Changes to a minibinder against a DUF6894 family protein

The binder covers a mixed surface on its target, a DUF6894 family protein from Methylorubrum populi. Hydrophobic side chains from a strand, a loop and nearby helices form a patch, with charged groups around it. All structures and binding outcomes here are computed predictions, not measurements.

Target sequence, possibly one domain of the protein: MPRYFFDIHDGISVLDNHGRYLKDICEAKSDAMRIASIYATKPEMIGLSGGAIVINIRSADGSEVATVRLIFTIDDNPLQILP

Starting binder, 83 residues: SSAAEEARLEALYAVFKRLNEKIREGLVKSKKQLEELKKEFNKEWDKVRGDPDEVSIEAKFIKAVFERNLKEAKKKIEALEAQ

The two are predicted to dock like this:
Amino acid sequence: MPRYFFDIHDGISVLDNHGRYLKDICEAKSDAMRIASIYATKPEMIGLSGGAIVINIRSADGSEVATVRLIFTIDDNPLQILP
Amino acid sequence: SSAAEEARLEALYAVFKRLNEKIREGLVKSKKQLEELKKEFNKEWDKVRGDPDEVSIEAKFIKAVFERNLKEAKKKIEALEAQ
């Protein structure tokens, strides 16, 4: 099984030194989406005005094989007091 | 990977959430109080942490966000103490 490493970038950079053994790059992309979605549902970990969670997938030889970007925006509605 | 590991990760997130809330609400006003929060977080961190290369990227990210928030709070406290 290939080993993949999942670096997280969200205003700070956190490098994965542990990695995971996964069947192929398709599984690695799915796992990166899972990681990103976990933190998108935890507003204490993200900004209130929106942002991006970027996960760079590296293979065991150190090469970057894919990048997963989860991007969201939070737009306030205009004030409704001005007819 | 295991139910025990996931429970420890959830406990780490829970302590992060509670401590981060105190910081955001302005309840932490001294370096002594910050150190107490850091000690409380590290008690849960020590349950997750083995070899640094064995810490999951999920746990590592929670710790990195908490440390950033501590540094920001410390800067604010030090600025007030300098007045």

At the start, binder helix 3 lies against target Phe6, Ile8, Val14, Tyr39 and Met45, while helix 1 meets target Lys42, Glu44 and Met45. Below, residues belong to the binder unless marked as the target's. Each candidate is made from, and compared with, the best design so far.

1. The changes are p.Glu54Gln, p.Ile57Lys, p.Phe61Ile and p.Val65Ile. Loop residue Glu54 touches target His18. In helix 3, Ile57 and Phe61 share target Ile8 and Val14, and Val65 meets target Met45. The variant seems, in prediction, to bind far less strongly than the starting design. No reliable pose emerges, possibly because lysine puts a charge on hydrophobic surface just as the aromatic ring is removed.

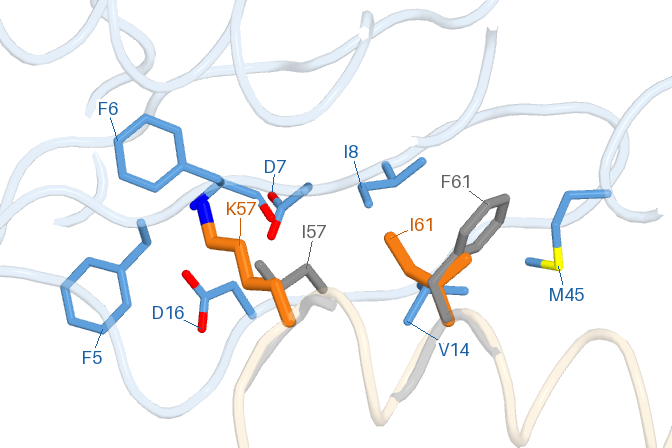
Changes p.Phe61Ile and p.Ile57Lys on the earlier pose, with old side chains gray, new ones orange, and target residues, including Phe6, Ile8 and Val14, blue. In every panel, a dashed line is a polar contact in that particular model; the text follows the consensus of the predictions, so the two can differ.

2. This candidate carries p.Tyr13Leu, p.Glu54Leu, p.Phe61Gln and p.Ala64Met. Tyr13 in helix 1 hydrogen-bonds to target Glu44, Glu54 meets target His18, Phe61 spans the hydrophobic patch, and Ala64 grazes target Ile12 and Val14. With these changes, predicted binding is sharply down. The binder cannot be placed with confidence, and losing two interface rings is a plausible cause.

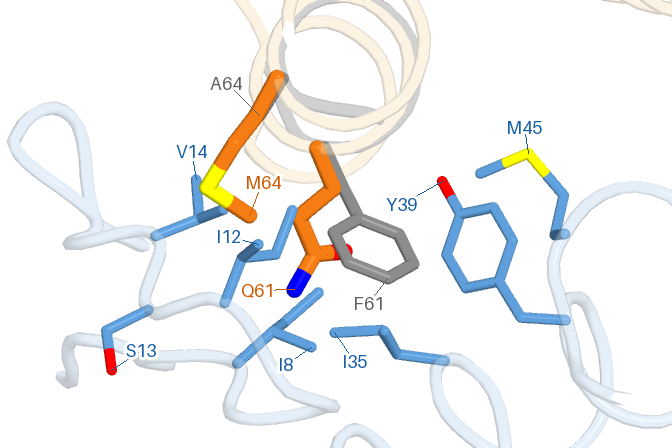
Changes p.Phe61Gln and p.Ala64Met on the earlier pose, near target Ile12, Val14 and Tyr39.

3. Helix 3 receives p.Ile57Val, p.Phe61Tyr and p.Asn69Lys. Ile57 touches target Phe6, Ile8, Val14 and Asp16, Phe61 lies against target Asp10 and the patch, and Asn69 has no steady partner. Binding-wise, the variant is predicted to be improved, and all three changes carry forward. Tyr61 keeps most of the ring's contacts and hydrogen-bonds to target Asp10, Lys69 bonds to the backbone of target Glu44, and Val57 releases target Val14. Arg68 also gains a salt bridge to target Asp10, and Ile62 reaches target Tyr39. The added polar bonds probably help, though no change is isolated.

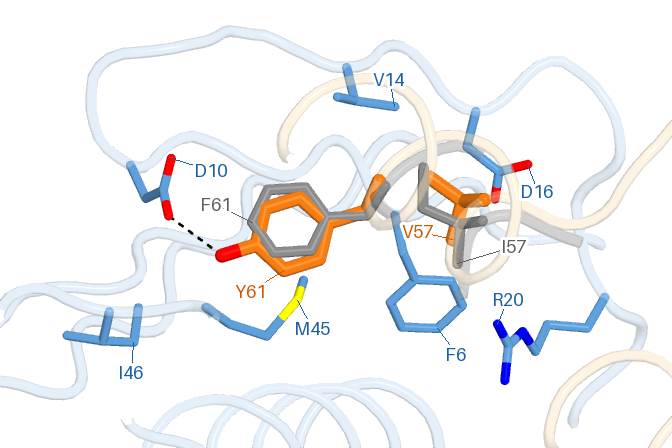
Changes p.Phe61Tyr and p.Ile57Val with target Phe6, Asp10, Val14 and Met45.

4. Next come p.Glu58Ala, p.Tyr61Leu and p.Arg68Leu. Glu58 forms salt bridges with target Arg20 and Arg34, while Tyr61 and Arg68 both hold target Asp10. Modelled against the target, the variant shows a large loss in affinity. Leu61 keeps hydrophobic contacts and Ala58 still meets target Tyr39, but the bonds to those charged partners vanish, suggesting that packing alone is insufficient.

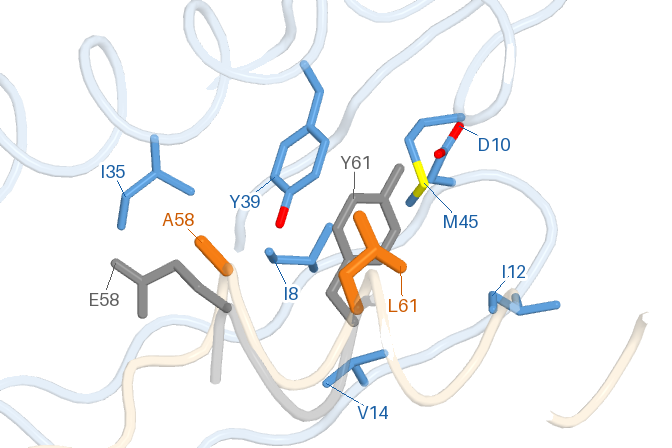
Changes p.Tyr61Leu and p.Glu58Ala with target Ile8, Asp10 and Tyr39.

5. This candidate combines p.Phe16Tyr, p.Tyr61Leu and p.Arg68Ser. Phe16 rests on target Glu44 and Met45, and the other two residues bond to target Asp10. It appears from the prediction to bind much more weakly than the best design so far. Tyr16 adds a hydrogen bond to the backbone of target Glu44, which probably cannot make up for leaving target Asp10 without either partner.

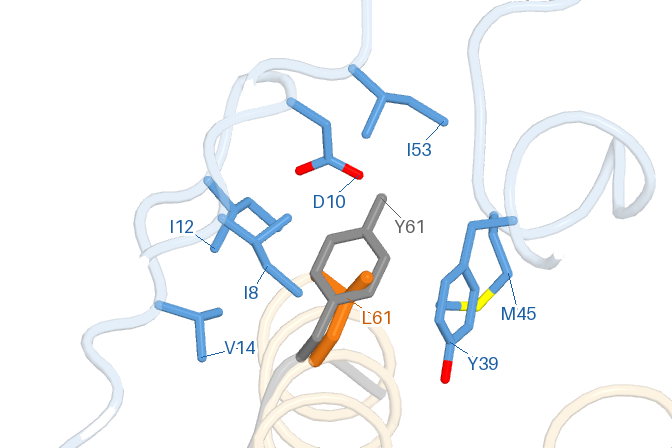
Change p.Tyr61Leu with target Asp10, Val14 and Met45.

6. The changes are p.Leu12Ile and p.Arg24Glu in helix 1, with p.Lys32Glu and p.Trp45Tyr in helix 2. None of the old residues steadily touches the target. Computed binding is up, and all four carry forward. The new residues also stay off the interface, while Val57 regains target Val14 and Lys17 eases away from target Glu44. These contacts do not explain the gain.

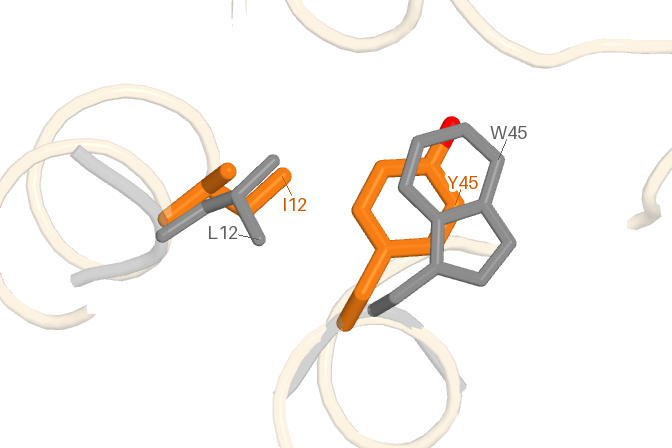
Changes p.Leu12Ile and p.Trp45Tyr, with no target residue near enough to draw.

7. Helix 3 takes p.Glu58Tyr, p.Tyr61Gln, p.Ile62Val and p.Ala64Val. Glu58 pairs with target Arg20, Tyr61 bonds to target Asp10, Ile62 leans on target Tyr39, and Ala64 skims target Ile12 and Val14. In predicted binding, the variant is severely impaired. It has no dependable pose, perhaps because it removes the central ring and a salt bridge together.

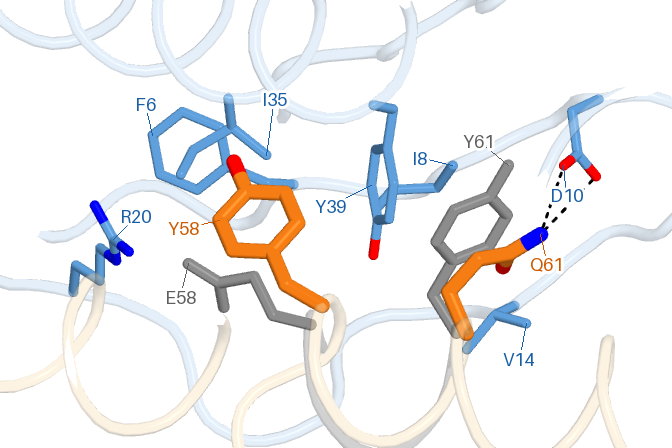
Changes p.Tyr61Gln and p.Glu58Tyr with target Asp10, Arg20 and Tyr39.

8. Here p.Ala3Pro, p.Glu6Gln and p.Glu25Lys alter helix 1 residues that lack steady target contacts. The variant shows essentially no change in computed affinity and is not kept. The replacements also make no lasting contact, which likely explains the tolerance.

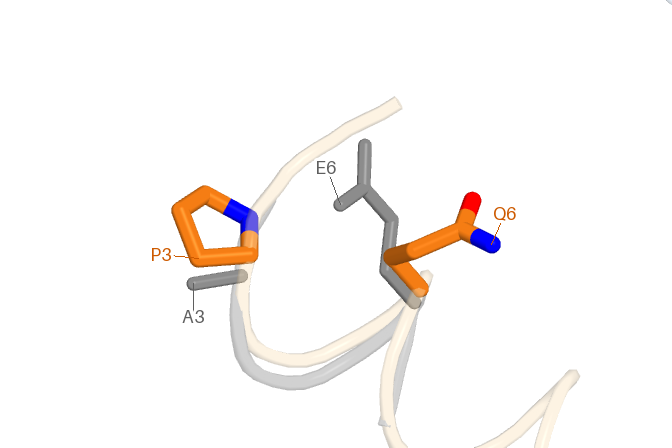
Changes p.Ala3Pro and p.Glu6Gln, with no target residue in drawing range.

9. The changes are p.Phe16Asn, p.Glu58Asp, p.Lys60Leu and p.Lys69Phe. Phe16 covers target Glu44 and Met45, Glu58 pairs with target Arg20, and the lysines bond to the backbone of target Leu15 and Glu44, respectively. The variant is expected to bind far less strongly than the best design so far. Its pose is uncertain. Leucine and phenylalanine side chains cannot donate the lysines' hydrogen bonds, which may contribute.

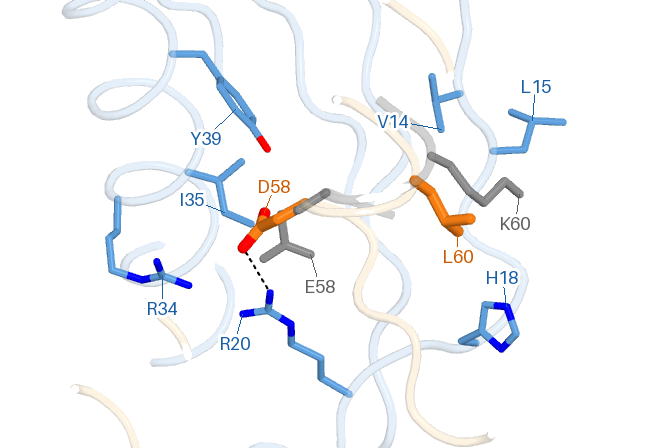
Changes p.Glu58Asp and p.Lys60Leu with target Val14, Leu15 and Arg20.

10. This candidate has p.Tyr13Ile, p.Phe16Leu and p.Val57Ile. Both rings engage target Glu44 and Met45, while Val57 sits on target Phe6, Ile8, Val14 and Asp16. Modelled binding is down. Ile57 keeps the same partners, but Ile13 and Leu16 lose target Met45, and the Tyr13 hydrogen bond goes. Thinner helix 1 packing is the likely cause.

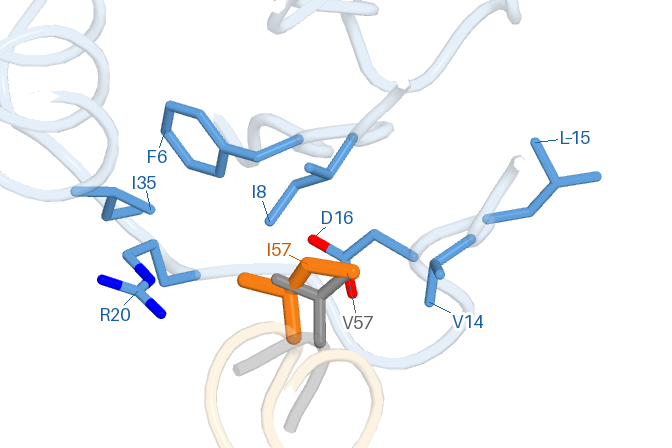
Change p.Val57Ile with target Phe6, Ile8, Val14 and Asp16.

11. Next are p.Glu54Ala, p.Ile62Val, p.Arg68Lys and p.Lys69Tyr. Glu54 hydrogen-bonds to target His18, Ile62 touches target Tyr39, Arg68 holds target Asp10 and the backbone of target Met45, and Lys69 bonds to target Glu44. Binding-wise, the prediction is an impaired variant. Val62 and Tyr69 keep their partners, but Ala54 and Lys68 only brush the target. Lysine's charge may be no substitute for arginine's ability to make several hydrogen bonds across a flat group.

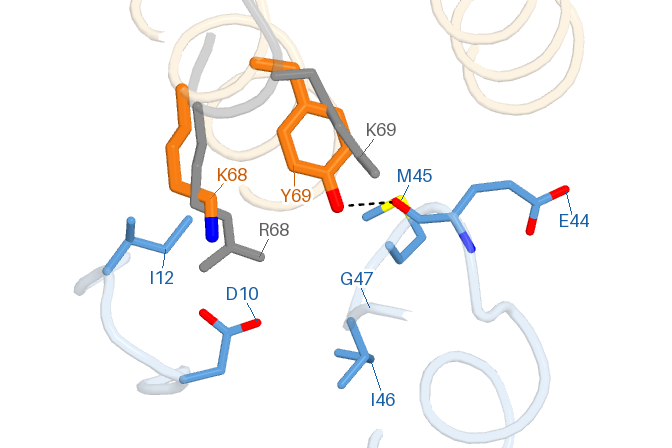
Changes p.Arg68Lys and p.Lys69Tyr with target Asp10, Glu44 and Met45.

12. The changes are p.Tyr13His, p.Asn20Ser, p.Arg68Met and p.Lys69Gln. Tyr13 and Lys69 bond to target Glu44, Asn20 grazes it, and Arg68 pairs with target Asp10. Against the target, the variant shows a large predicted loss in affinity. Ser20 and Gln69 behave much like their predecessors, but His13 retains only target Lys42, and Met68 makes no polar bonds. Those two positions probably account for the drop.

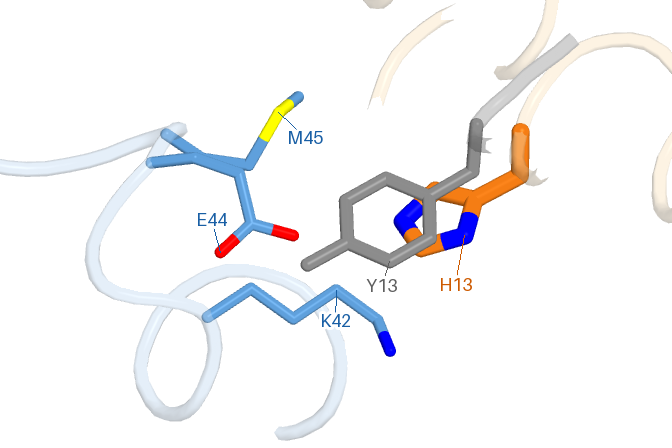
Change p.Tyr13His with target Lys42, Glu44 and Met45.

13. This candidate carries p.Phe16Met, p.Tyr61Lys, p.Ile62Tyr and p.Val65Met. Phe16, Tyr61 and Val65 surround target Met45, and Ile62 meets target Tyr39. It seems, as modelled, to bind less strongly than the best design so far. None of the new residues covers target Met45, although Tyr62 and Met65 touch target Tyr39. Lys61 forms a salt bridge with target Asp10, which may partly offset the lost packing.

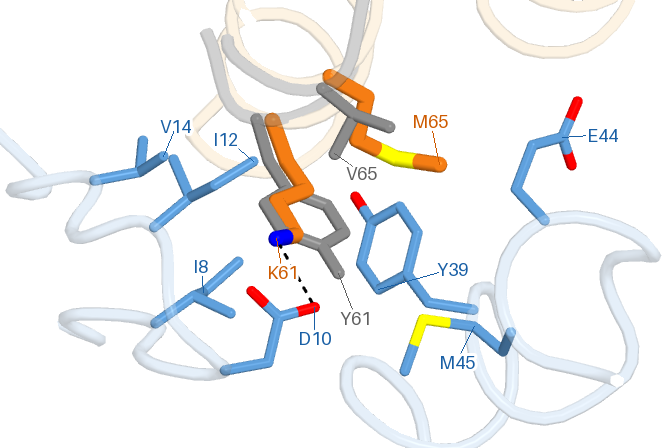
Changes p.Tyr61Lys and p.Val65Met with target Asp10, Tyr39 and Met45.

14. Helix 3 receives p.Glu58Gly, p.Ile62Phe, p.Ala64Phe and p.Lys69Arg. Glu58 contacts target Arg20, Ile35 and Tyr39, Ile62 shares that tyrosine, Ala64 skims target Ile12 and Val14, and Lys69 bonds to target Glu44. Predicted binding is far down, although both phenylalanines add packing and Arg69 keeps the bond. Glycine gives up the salt bridge and may loosen the helix, while the larger rings may shift the fit.

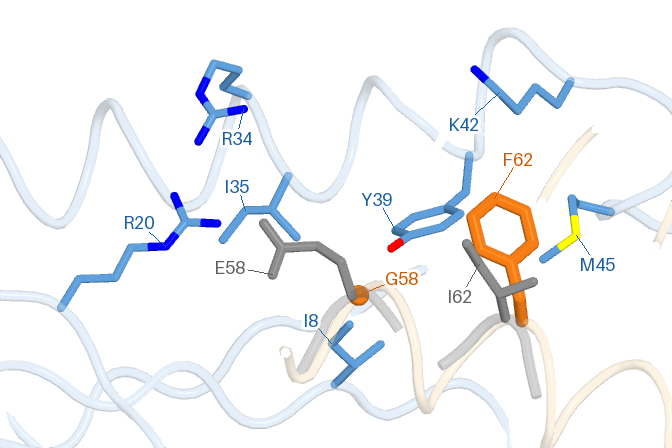
Changes p.Glu58Gly and p.Ile62Phe with target Arg20, Tyr39 and Lys42.

15. The changes are p.Tyr61Met, p.Ala64Glu and p.Val65Ile. Tyr61 bonds to target Asp10 and shares target Met45 with Val65, while Ala64 lies near target Val14. In computed binding, the variant is greatly impaired. Ile65 adds target Tyr39, but Met61 lacks the hydrogen bond and Glu64 sets a charge against hydrophobic target Val14. Either of the latter two could be costly.

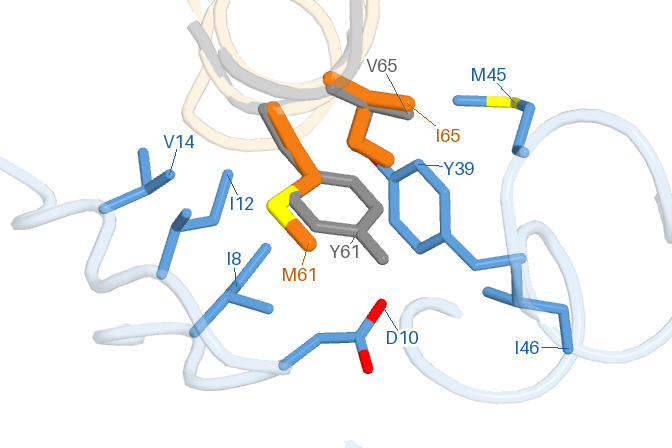
Changes p.Tyr61Met and p.Val65Ile with target Asp10, Tyr39 and Met45.

16. This candidate combines p.Ser56His, p.Glu58Tyr and p.Arg68Tyr. Loop residue Ser56 has no steady partner, while Glu58 and Arg68 pair with target Arg20 and Asp10, respectively. The variant shows a steep loss in modelled affinity. His56 bonds to target Arg20, and the tyrosines touch target Ile35 and Leu48. Losing both original salt bridges probably hurts, as may Glu21 approaching the like charge of target Glu44.

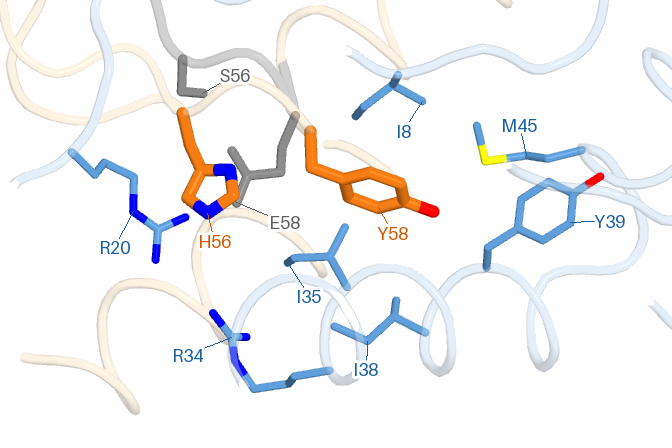
Changes p.Glu58Tyr and p.Ser56His with target Arg20, Arg34 and Ile35.

17. Next come p.Leu9Glu, p.Ile62Met and p.Ala64Ile. Leu9 grazes target Tyr39, Ile62 rests on it, and Ala64 lightly meets target Ile12 and Val14. The variant is predicted to bind much less strongly than the best design so far. Glu9 has no steady contact, Met62 moves to target Met45, and Ile64 presses on target Ile12 and Val14. Arg68 loses target Asp10, perhaps because bulk one helical turn away displaces it.

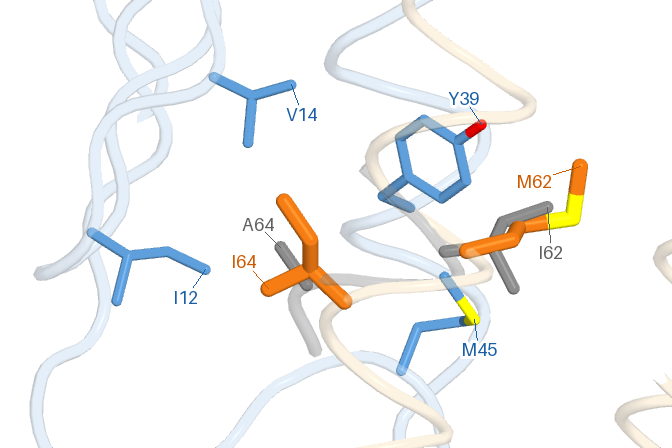
Changes p.Ile62Met and p.Ala64Ile with target Ile12, Val14, Tyr39 and Met45.

18. The changes are p.Glu10Lys, p.Lys17Glu and p.Gln33Glu. Of the old residues, only Lys17 has even a faint contact, with target Glu44. Predicted binding is about flat, so the changes are not kept. Glu17 brings a like charge near target Glu44, a repulsion that water may screen at the interface edge.

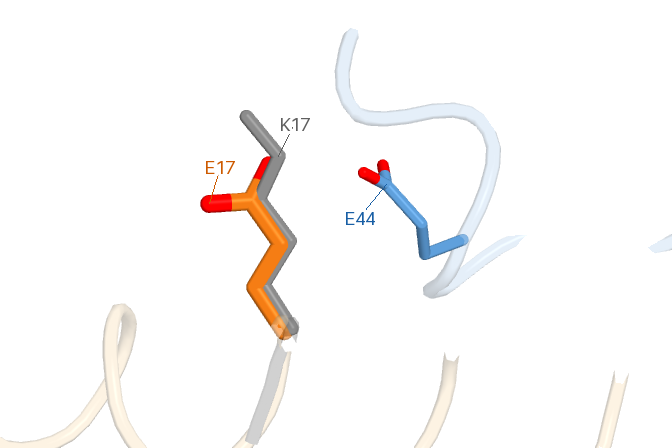
Change p.Lys17Glu with target Glu44.

19. This candidate has p.Leu9Ala, p.Glu25Lys and p.Glu58Gln. Leu9 brushes target Tyr39, Glu25 has no steady partner, and Glu58 contacts target Arg20, Ile35 and Tyr39. Binding-wise, the variant is computed to be roughly unchanged, and it is not kept. Gln58 loses the salt bridge but preserves the packing and hydrogen-bonds to target Tyr39, while Glu5 and Glu6 pick up target Arg20. These new bonds may compensate.

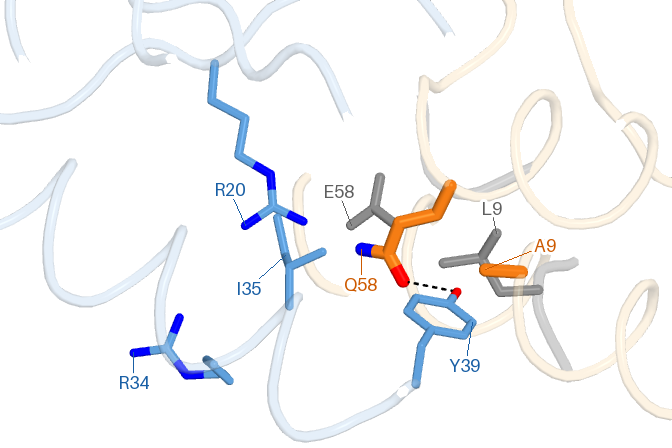
Changes p.Glu58Gln and p.Leu9Ala with target Arg20, Ile35 and Tyr39.

The overall best is candidate 6, which is predicted to bind far better than the start, with a confidently modelled interface. It carries p.Ile57Val, p.Phe61Tyr and p.Asn69Lys, plus p.Leu12Ile, p.Arg24Glu, p.Lys32Glu and p.Trp45Tyr.

Final sequence: SSAAEEARLEAIYAVFKRLNEKIEEGLVKSKEQLEELKKEFNKEYDKVRGDPDEVSVEAKYIKAVFERKLKEAKKKIEALEAQ

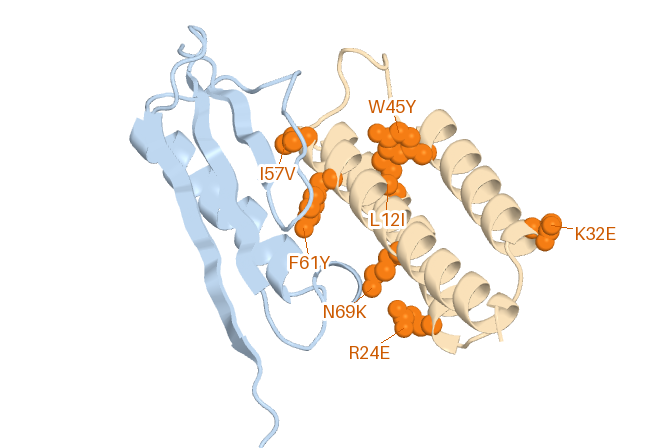
The final complex, with the target pale blue, the binder pale orange, and side chains that differ from the start as orange spheres.

The predictions favor a binder that covers the hydrophobic patch while satisfying target Asp10, though grouped changes make each preference an inference. Tyr61 does both jobs with its ring and hydroxyl, and Arg68 supplies a second grip on that aspartate. Compact hydrophobic residues suit positions 57, 62 and 65, and aromatic Tyr13 and Phe16 cover target Glu44 and Met45. Position 58 suits glutamate or glutamine, long enough to lie along target Ile35 and Tyr39 and ending in a polar group. At the rim, Glu54 bonds to target His18, and Lys60 and Lys69 donate hydrogen bonds to the target backbone.

The predictions disfavor removing the rings at 13, 16 or 61, replacing Arg68, putting a short or aromatic residue at 58, and enlarging Ala64. Added hydrophobic contact does not appear to repay the loss of the central polar bonds.